# Editing a minibinder against a bacterial tautomerase

The target is a bacterial tautomerase.

Target sequence: MPIIECTLIKGYDNESRKLLSERITDVACATTGADPELVIVTIKEVDGDNYMRGRKNRNPAPPPKHPENIVREFLSNMEERNLDAASSFLSDDFVMTFPGGNSFTSLEELVEWSKTRYQKVSKTFDGFDTSLKNGSAVVTCFGTLNGTWLDGVNFSGIRFIDRFVTKGSQIISQQVWNDLAESKNGF

Starting binder sequence: SSTTTLPVTVDSGGISAAARYDRRTNTLRISITIDDDDDDDDDAALIIVTVTYRGKTLALVLLRR

Predicted starting complex, target first:
């Protein structure tokens, strides 16, 4: 029966502690094959004044930004064409790849390219999946597109999937797949 | 005694861990402590806590900040 006891310095909210417990449980089950009914996780909070490591009182580790929220905030700013705000989420060597193998290294390039394809596009998300790879997070999000074609006709229900690679609090790449070409003019 | 300390490795600052097996209760107890790190956390690639028990490895992987 796995019993995992985690000690934190006070400063995290309830959702952060719950998420930590769930992730520890998932790892214990995935790695050892333990029955989830038999995995116990407890969180002990200690006042920072009562915790010392290396002859120093310590602070709570800063809560990591959830990679899904980083991606959501980036996409929200892109949808509103707030490019300065969106760029704040990007690494200096950011690369994006769009359908047809079109690659861009700036948000301005993407926006200019998109002007020949549609007037407006928005995403409805059906889900997000996050995985770890070589010290980074891979965020895959999927759902449907809706918007307006260049001729003013509305569209909806067009499938998409985006794959983001994040490192720290920054997005280093984005790959995009969608059914826009299949939906326009009956392809 | 009924308690055996298990090998544990931690490859990041700000995390310490210990593991014990109690054969009397057949219980694997893992204790993890997370605090801020004196080292530059921006350089940490992956935080792994590894416990080996009966040929199986438990690895806790935390997202880098």

All structures and binding outcomes here are computed predictions, and none has been measured in an experiment.

## S31W + T33G + D35Y

On the binder's fourth strand, Ser31 grazes target Glu5, and Thr33 rests against target Thr7 and Tyr51. In the following loop, Asp35 contacts target Ile9 and Arg58, hydrogen-bonds to Tyr51 and forms a salt bridge with Arg53.

The candidate is predicted to bind more weakly than the starting design, which remains the incumbent, the best design so far. Its position on the target is too uncertain to assign contacts. Glycine may loosen the strand, and tyrosine cannot keep the salt bridge, but the three edits cannot be judged separately.

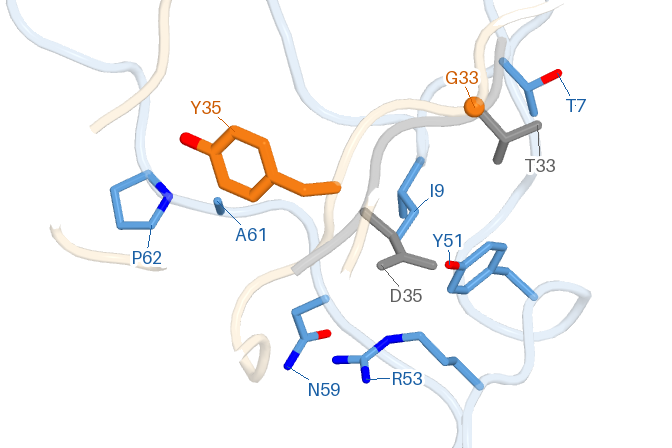
D35Y and T33G near target Thr7, Ile9, Tyr51 and Arg53, with old side chains gray, new ones orange and target residues blue. Only one of the repeated predictions is pictured each time, with dashes for its possible hydrogen bonds; the description keeps to bonds found in a majority of the models.

## A59I

Ala59, on the binder's sixth strand, makes only glancing contact with target Val27 and Thr31.

Isoleucine is predicted to be tolerated, with no clear gain, so the incumbent stays. Ile59 meets the same two helix residues just as lightly, which suggests that extra hydrophobic bulk here finds little to fill.

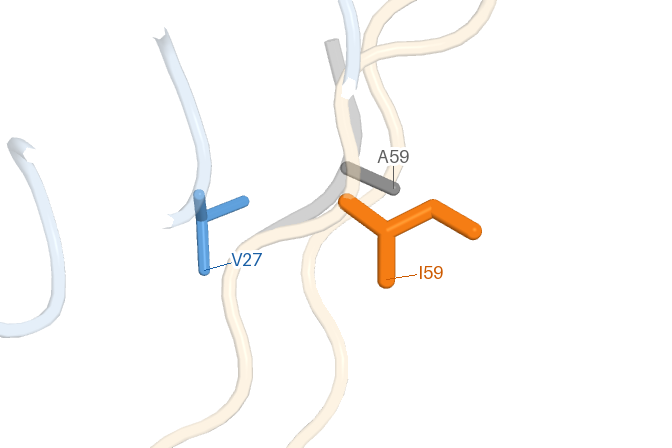
A59I beside target Val27.

## I30E + I32Y

Both isoleucines lie on the binder's fourth strand. Ile30 makes backbone hydrogen bonds with target Ile3 and Glu5 and leans on Ile4, while Ile32 continues the backbone pairing with target Glu5 and Thr7.

Predicted affinity decreases, and the edits are dropped. No reliable bound arrangement emerges. A charge beside hydrophobic target Ile4, a bulky ring on the same face of the strand, or both could disturb the pairing.

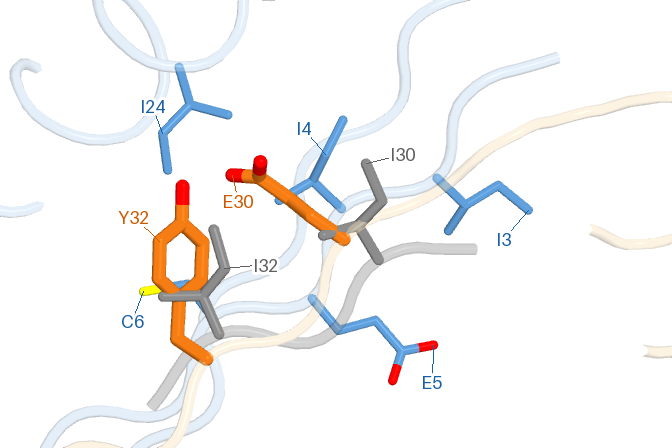
I32Y and I30E, laid onto the earlier design's pose, near target Ile3, Ile4, Glu5, Cys6 and Ile24.

## S31R + D38E

Binder Ser31 only just reaches target Glu5 from the fourth strand. Binder Asp38, in the loop beyond, forms salt bridges with target Lys56 and Arg58.

This candidate is predicted to bind more tightly and becomes the incumbent. Arg31 lies against target Glu5 and forms a salt bridge with it. Glu38 gives up the old salt bridges for packing and a backbone hydrogen bond with target Asn59. Either the new charge pair or the resettled loop could account for the gain.

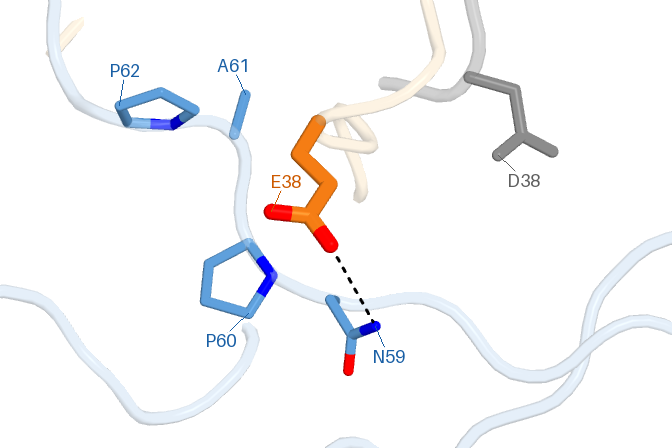
D38E near target Asn59, Pro60, Ala61 and Pro62, with the old binder laid onto the new pose.

## R31E + I34L + R65M

Binder Arg31 pairs with target Glu5. Further along the strand, Ile34 contacts target Cys6 and Leu8 and bonds to the backbone of Thr7. The binder's last residue, Arg65, brushes target Tyr12, Ser16 and Pro63 through Lys65.

Together the edits are predicted to impair binding, and none is kept. The candidate cannot be placed with confidence. Repulsion between binder Glu31 and target Glu5 is plausible, though the other edits may contribute.

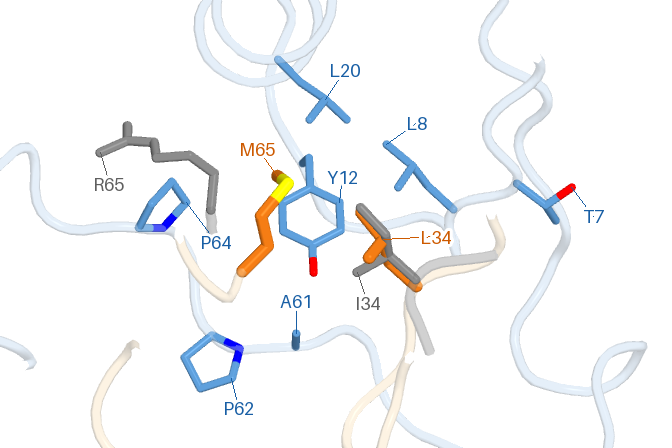
R65M and I34L with target Thr7, Leu8, Tyr12, Leu20 and Pro64.

## T33Q + D43L

Binder strand residue Thr33 sits against target Thr7 and Tyr51, while binder loop residue Asp43 skims target Gly168.

The pair underperforms in silico, leaving the incumbent in place. There is no dependable model of the complex to explain why. Threonine's branched side chain generally favors strands, so its loss is one possible cause.

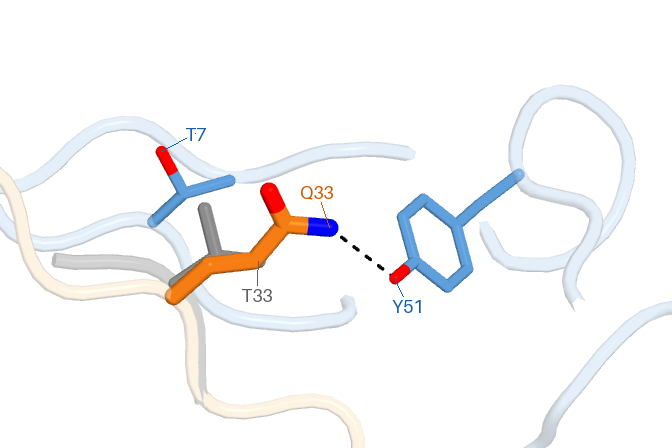
T33Q beside target Thr7 and Tyr51.

## D37S + L63Y + R64L

Asp37, in the binder's acidic loop, contacts target Arg58. In the binder's tail, Leu63 touches target Arg23 and Leu132, and Arg64 has only marginal contact with target Pro64.

Predicted affinity increases, and all three edits are carried forward. Ser37 merely grazes target Arg53, but Tyr63 lies against target Arg23, His66 and Pro67, and Leu64 nestles among target Tyr12, Leu20, Pro63 and Pro64. That largely nonpolar patch probably suits leucine better than arginine, although this candidate does not isolate the edit.

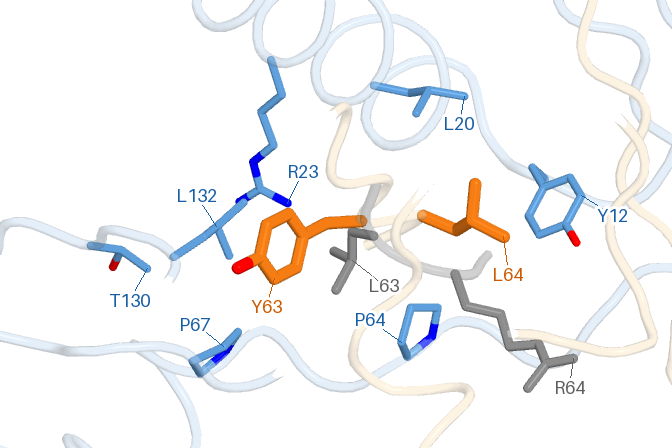
L63Y and R64L near target Tyr12, Leu20, Arg23, Pro64 and Pro67, with the old binder laid onto the new pose.

## L58M + V61P

On the binder's sixth strand, Leu58 touches target Thr31, and Val61 touches target Leu132.

The candidate is predicted to bind much more tightly and takes over as incumbent. Met58 reaches target Ala28 as well as Thr31, and Pro61 now meets target Arg23 and Val27. Binder Leu46 and Ile47 also gain contacts with target Lys133 and Pro64, respectively. Flexible methionine may fit the helix surface better, while proline, usually awkward within a strand, may here steer the nearby tail into place. Their separate shares are unknown.

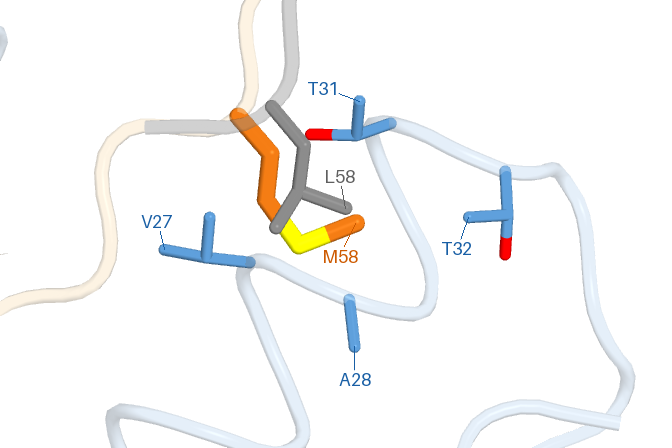
L58M with target Val27, Ala28, Thr31 and Thr32.

## L28F + D35F

Leu28, on the binder's fourth strand, pairs through its backbone with target Met1 and Ile3. Binder Asp35 touches target Ile9, hydrogen-bonds to Tyr51 and forms a salt bridge with Arg53.

Predicted affinity decreases sharply, so both edits are discarded. Phe28 keeps the backbone bonds. Phe35 still touches target Ile9 and Tyr51 but makes neither polar interaction, a likely part of the cost. Binder Met58 and Pro61 also lose some contact with the target helix, hinting at a wider shift.

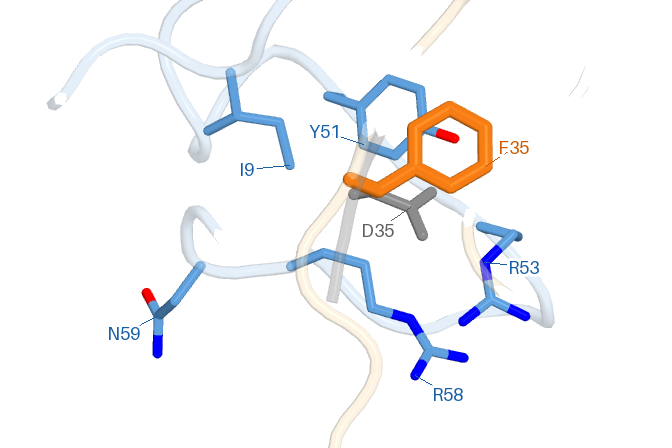
D35F among target Ile9, Tyr51, Arg53, Arg58 and Asn59.

## D36L + Y63F

Binder loop residue Asp36 touches target Ala61. In the tail, Tyr63 lies along target Pro64 through Pro67 and makes a backbone hydrogen bond to target Arg23.

Predicted affinity is essentially unchanged, and the incumbent is retained. Leu36 contacts target Pro64, while Phe63 preserves the tyrosine's contacts and adds target Leu132. The hydroxyl appears dispensable, unless the two edits offset each other.

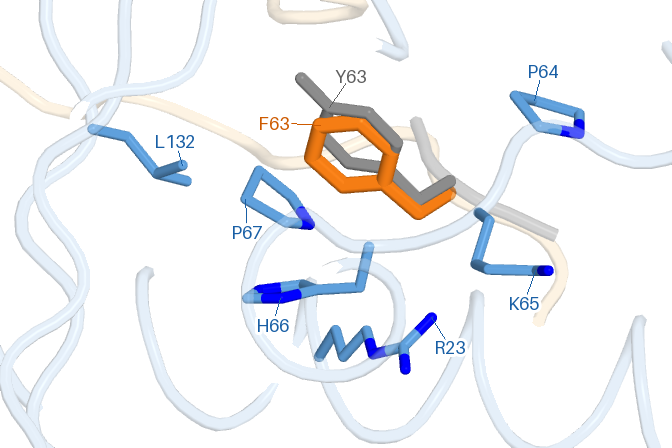
Y63F with target Arg23, Pro64, Lys65, His66, Pro67 and Leu132.

## D36G + Y63F

The same binder positions change again: Asp36, next to target Ala61, and Tyr63, against target Arg23 and Pro64 through Pro67.

This combination is predicted to bind more weakly and is set aside. Gly36 only brushes target Arg58 and Asn59. Phe63 keeps much of the packing but loses the backbone bond to target Arg23, and binder Leu46 and Ile47 shed contacts. Since Y63F is tolerated alongside Leu36, glycine is the likelier cause, perhaps by making the loop too flexible.

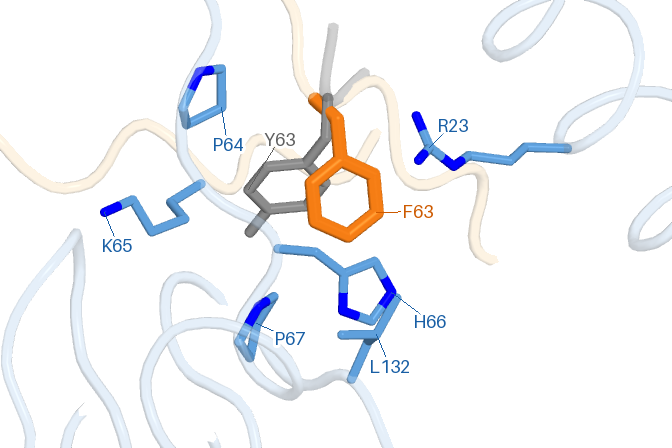
Y63F near target Arg23, Pro64, His66, Pro67 and Leu132.

## N26F + A45T + L64I

Binder strand residue Asn26 bonds to the backbone of target Met1, and loop residue Ala45 touches target Gly135. Binder Leu64 sits among target Tyr12, Ser16, Leu20, Pro63 and Pro64, with backbone hydrogen bonds to Ser16 and Pro64.

The set is predicted to be damaging, and the incumbent stands. Phe26 keeps its backbone bond, and Thr45 only skims target Pro64 and Gly168. Ile64 stays in the patch but loses both hydrogen bonds and its packing with target Pro64. Branching close to the backbone may fit poorly there, though any of the three edits could matter.

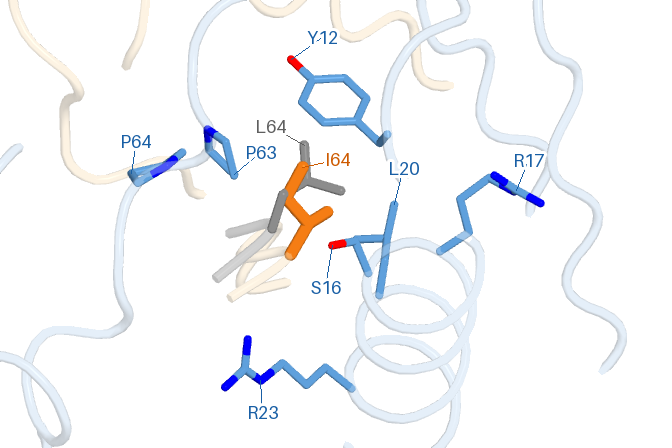
L64I among target Tyr12, Ser16, Leu20, Pro63 and Pro64.

## D35M

Binder loop residue Asp35, which touches target Ile9 and makes polar links to Tyr51 and Arg53, now changes alone.

Methionine is predicted to impair binding and is not adopted. It contacts target Thr7, Leu8, Ile9 and Tyr51 but forms neither the hydrogen bond nor the salt bridge. Binder Thr33 loses its packing, and a new salt bridge from binder Asp36 to target Arg53 does not make up the difference. A carboxylate at position 35 seems more valuable than added nonpolar contact, consistent with the tyrosine and phenylalanine candidates.

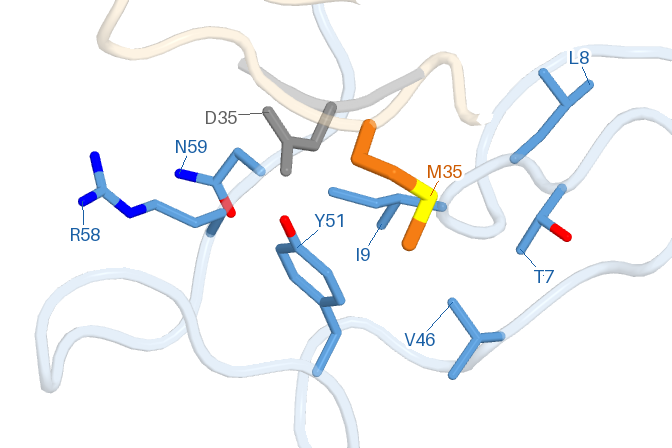
D35M with target Thr7, Leu8, Ile9 and Tyr51.

## L46F + L64D

Binder loop residue Leu46 rests on target Leu132, Lys133, Gly135 and Ser136. In the tail, Leu64 occupies the patch formed by target Tyr12, Ser16, Leu20, Pro63 and Pro64.

The candidate underperforms by a wide margin in silico and is rejected. Phe46 shifts to target Pro67, Leu132, Ser136 and Ala137. Asp64 retains only contact with target Pro63 and the backbone bond to Pro64. A charged group is costly to bury, which probably explains its withdrawal from the patch, although L46F may add to the loss.

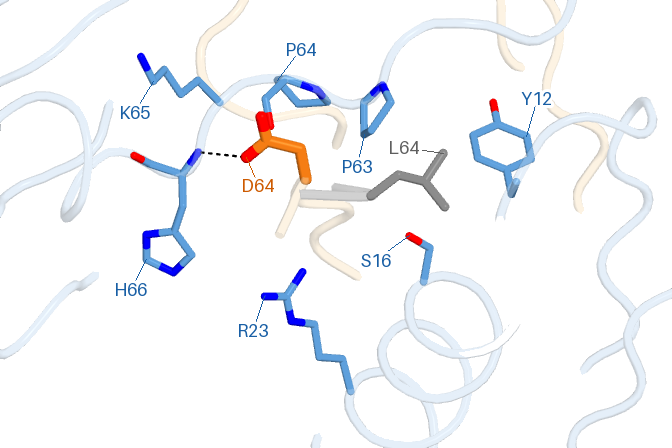
L64D near target Tyr12, Ser16, Arg23, Pro63 and Pro64.

## R31L

In the incumbent's model, Arg31 on the binder's fourth strand now only grazes target Glu5, without the earlier salt bridge.

The edit is predicted to improve binding and joins the incumbent. Leu31 settles against target Glu5, and binder Ser37 gains contact with target Arg58. Leucine may cover the nonpolar stem of the glutamate while giving up less freedom of motion than arginine would. A positive charge appears unnecessary here.

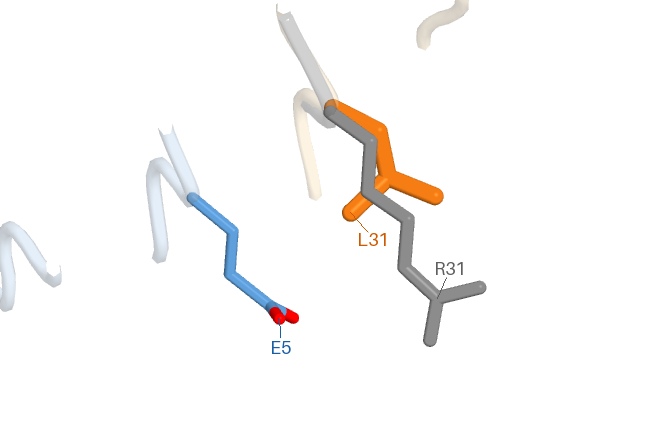
R31L beside target Glu5.

## T27Y

Thr27, early in the binder's fourth strand, lies against target Ile3.

Tyrosine is predicted to be severely damaging, so threonine stays. Tyr27 touches both target Met1 and Ile3, and these local contacts do not explain the loss. Farther away, binder Gly13, Asp35 and Asp36 lose backbone hydrogen bonds to target Arg53, Arg58 and Ala61, respectively, so the large ring may alter how the binder sits.

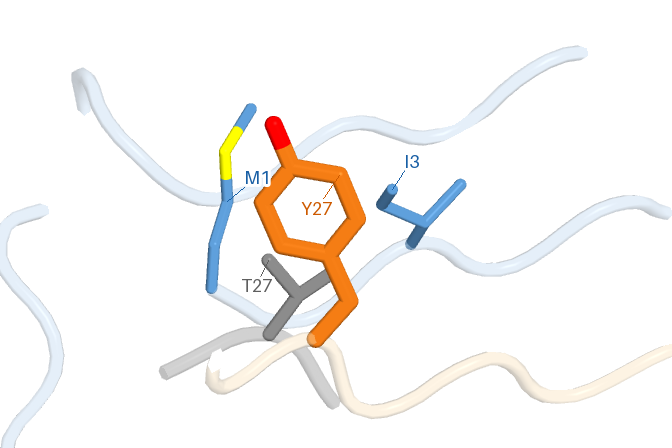
T27Y with target Met1 and Ile3.

## N26D + D36I + Y63F

Binder strand residue Asn26 pairs with target Met1, and loop residue Asp36 touches target Ala61 and bonds to its backbone. Binder Tyr63 contacts target Arg23 and Pro64 through Pro67.

The candidate is predicted to bind far more weakly, and the incumbent is unchanged. All three positions keep their contacts, with Ile36 adding target Pro64 and Phe63 adding target Leu132, so the cause is not evident locally. Binder Ala45 does lose its hold on target Gly135, Lys167 and Gly168. The tolerance of D36L + Y63F points tentatively to N26D or to isoleucine at position 36.

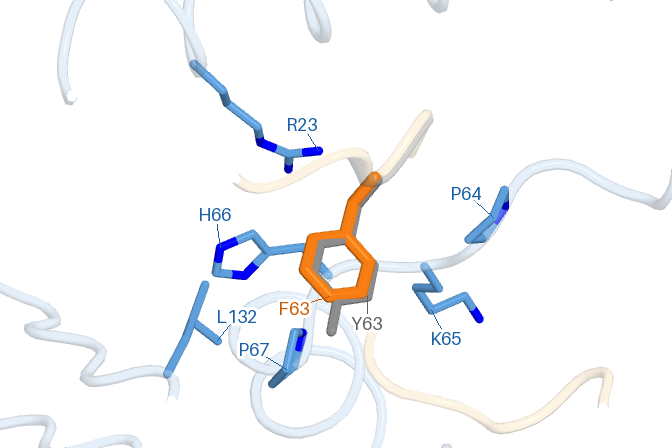
Y63F alongside target Arg23, Pro64 through Pro67, and Leu132.

## S31L + D37S + D38E + L58M + V61P + L63Y + R64L

The best design overall is the incumbent established by R31L. It is predicted to bind much more tightly than the starting design, and its interface is modelled with confidence.

Final binder sequence: SSTTTLPVTVDSGGISAAARYDRRTNTLRILITIDDSEDDDDDAALIIVTVTYRGKTMALPLYLR

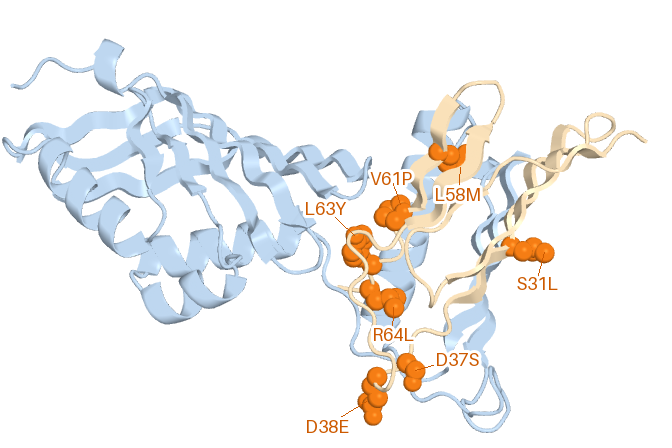
The whole final complex, with the target pale blue, the binder pale orange and side chains that differ from the start as orange spheres.

## What this target wants from a binder

The predictions favor a binder strand, residues 26 to 34, that pairs through its backbone with target Met1 through Thr7. Threonine is strongly preferred to tyrosine at binder position 27, and leucine is preferred to arginine at 31. Binder Asn26, Leu28, Ile30, Ile32, Thr33 and Ile34 appear worth keeping, though each is changed only in combinations. Just beyond the strand, the models favor Asp35, whose carboxylate engages target Tyr51 and Arg53. Binder Ser37 and Glu38 belong to favorable combinations, but their individual value is unknown.

Against the target's helix and nearby loop, the predictions favor mostly nonpolar binder side chains: Met58 with Pro61, the pair behind the largest predicted gain, an aromatic ring at 63, and leucine at 64 beside target Tyr12 and Leu20. Binder Ala45 and Leu46 add contacts around target Gly135.

The predictions argue against trading Asp35 for a hydrophobic residue. With less certainty, because the edits come in groups, they also disfavor acidic residues at binder positions 30, 31 and 64 and glycine at 33 or 36.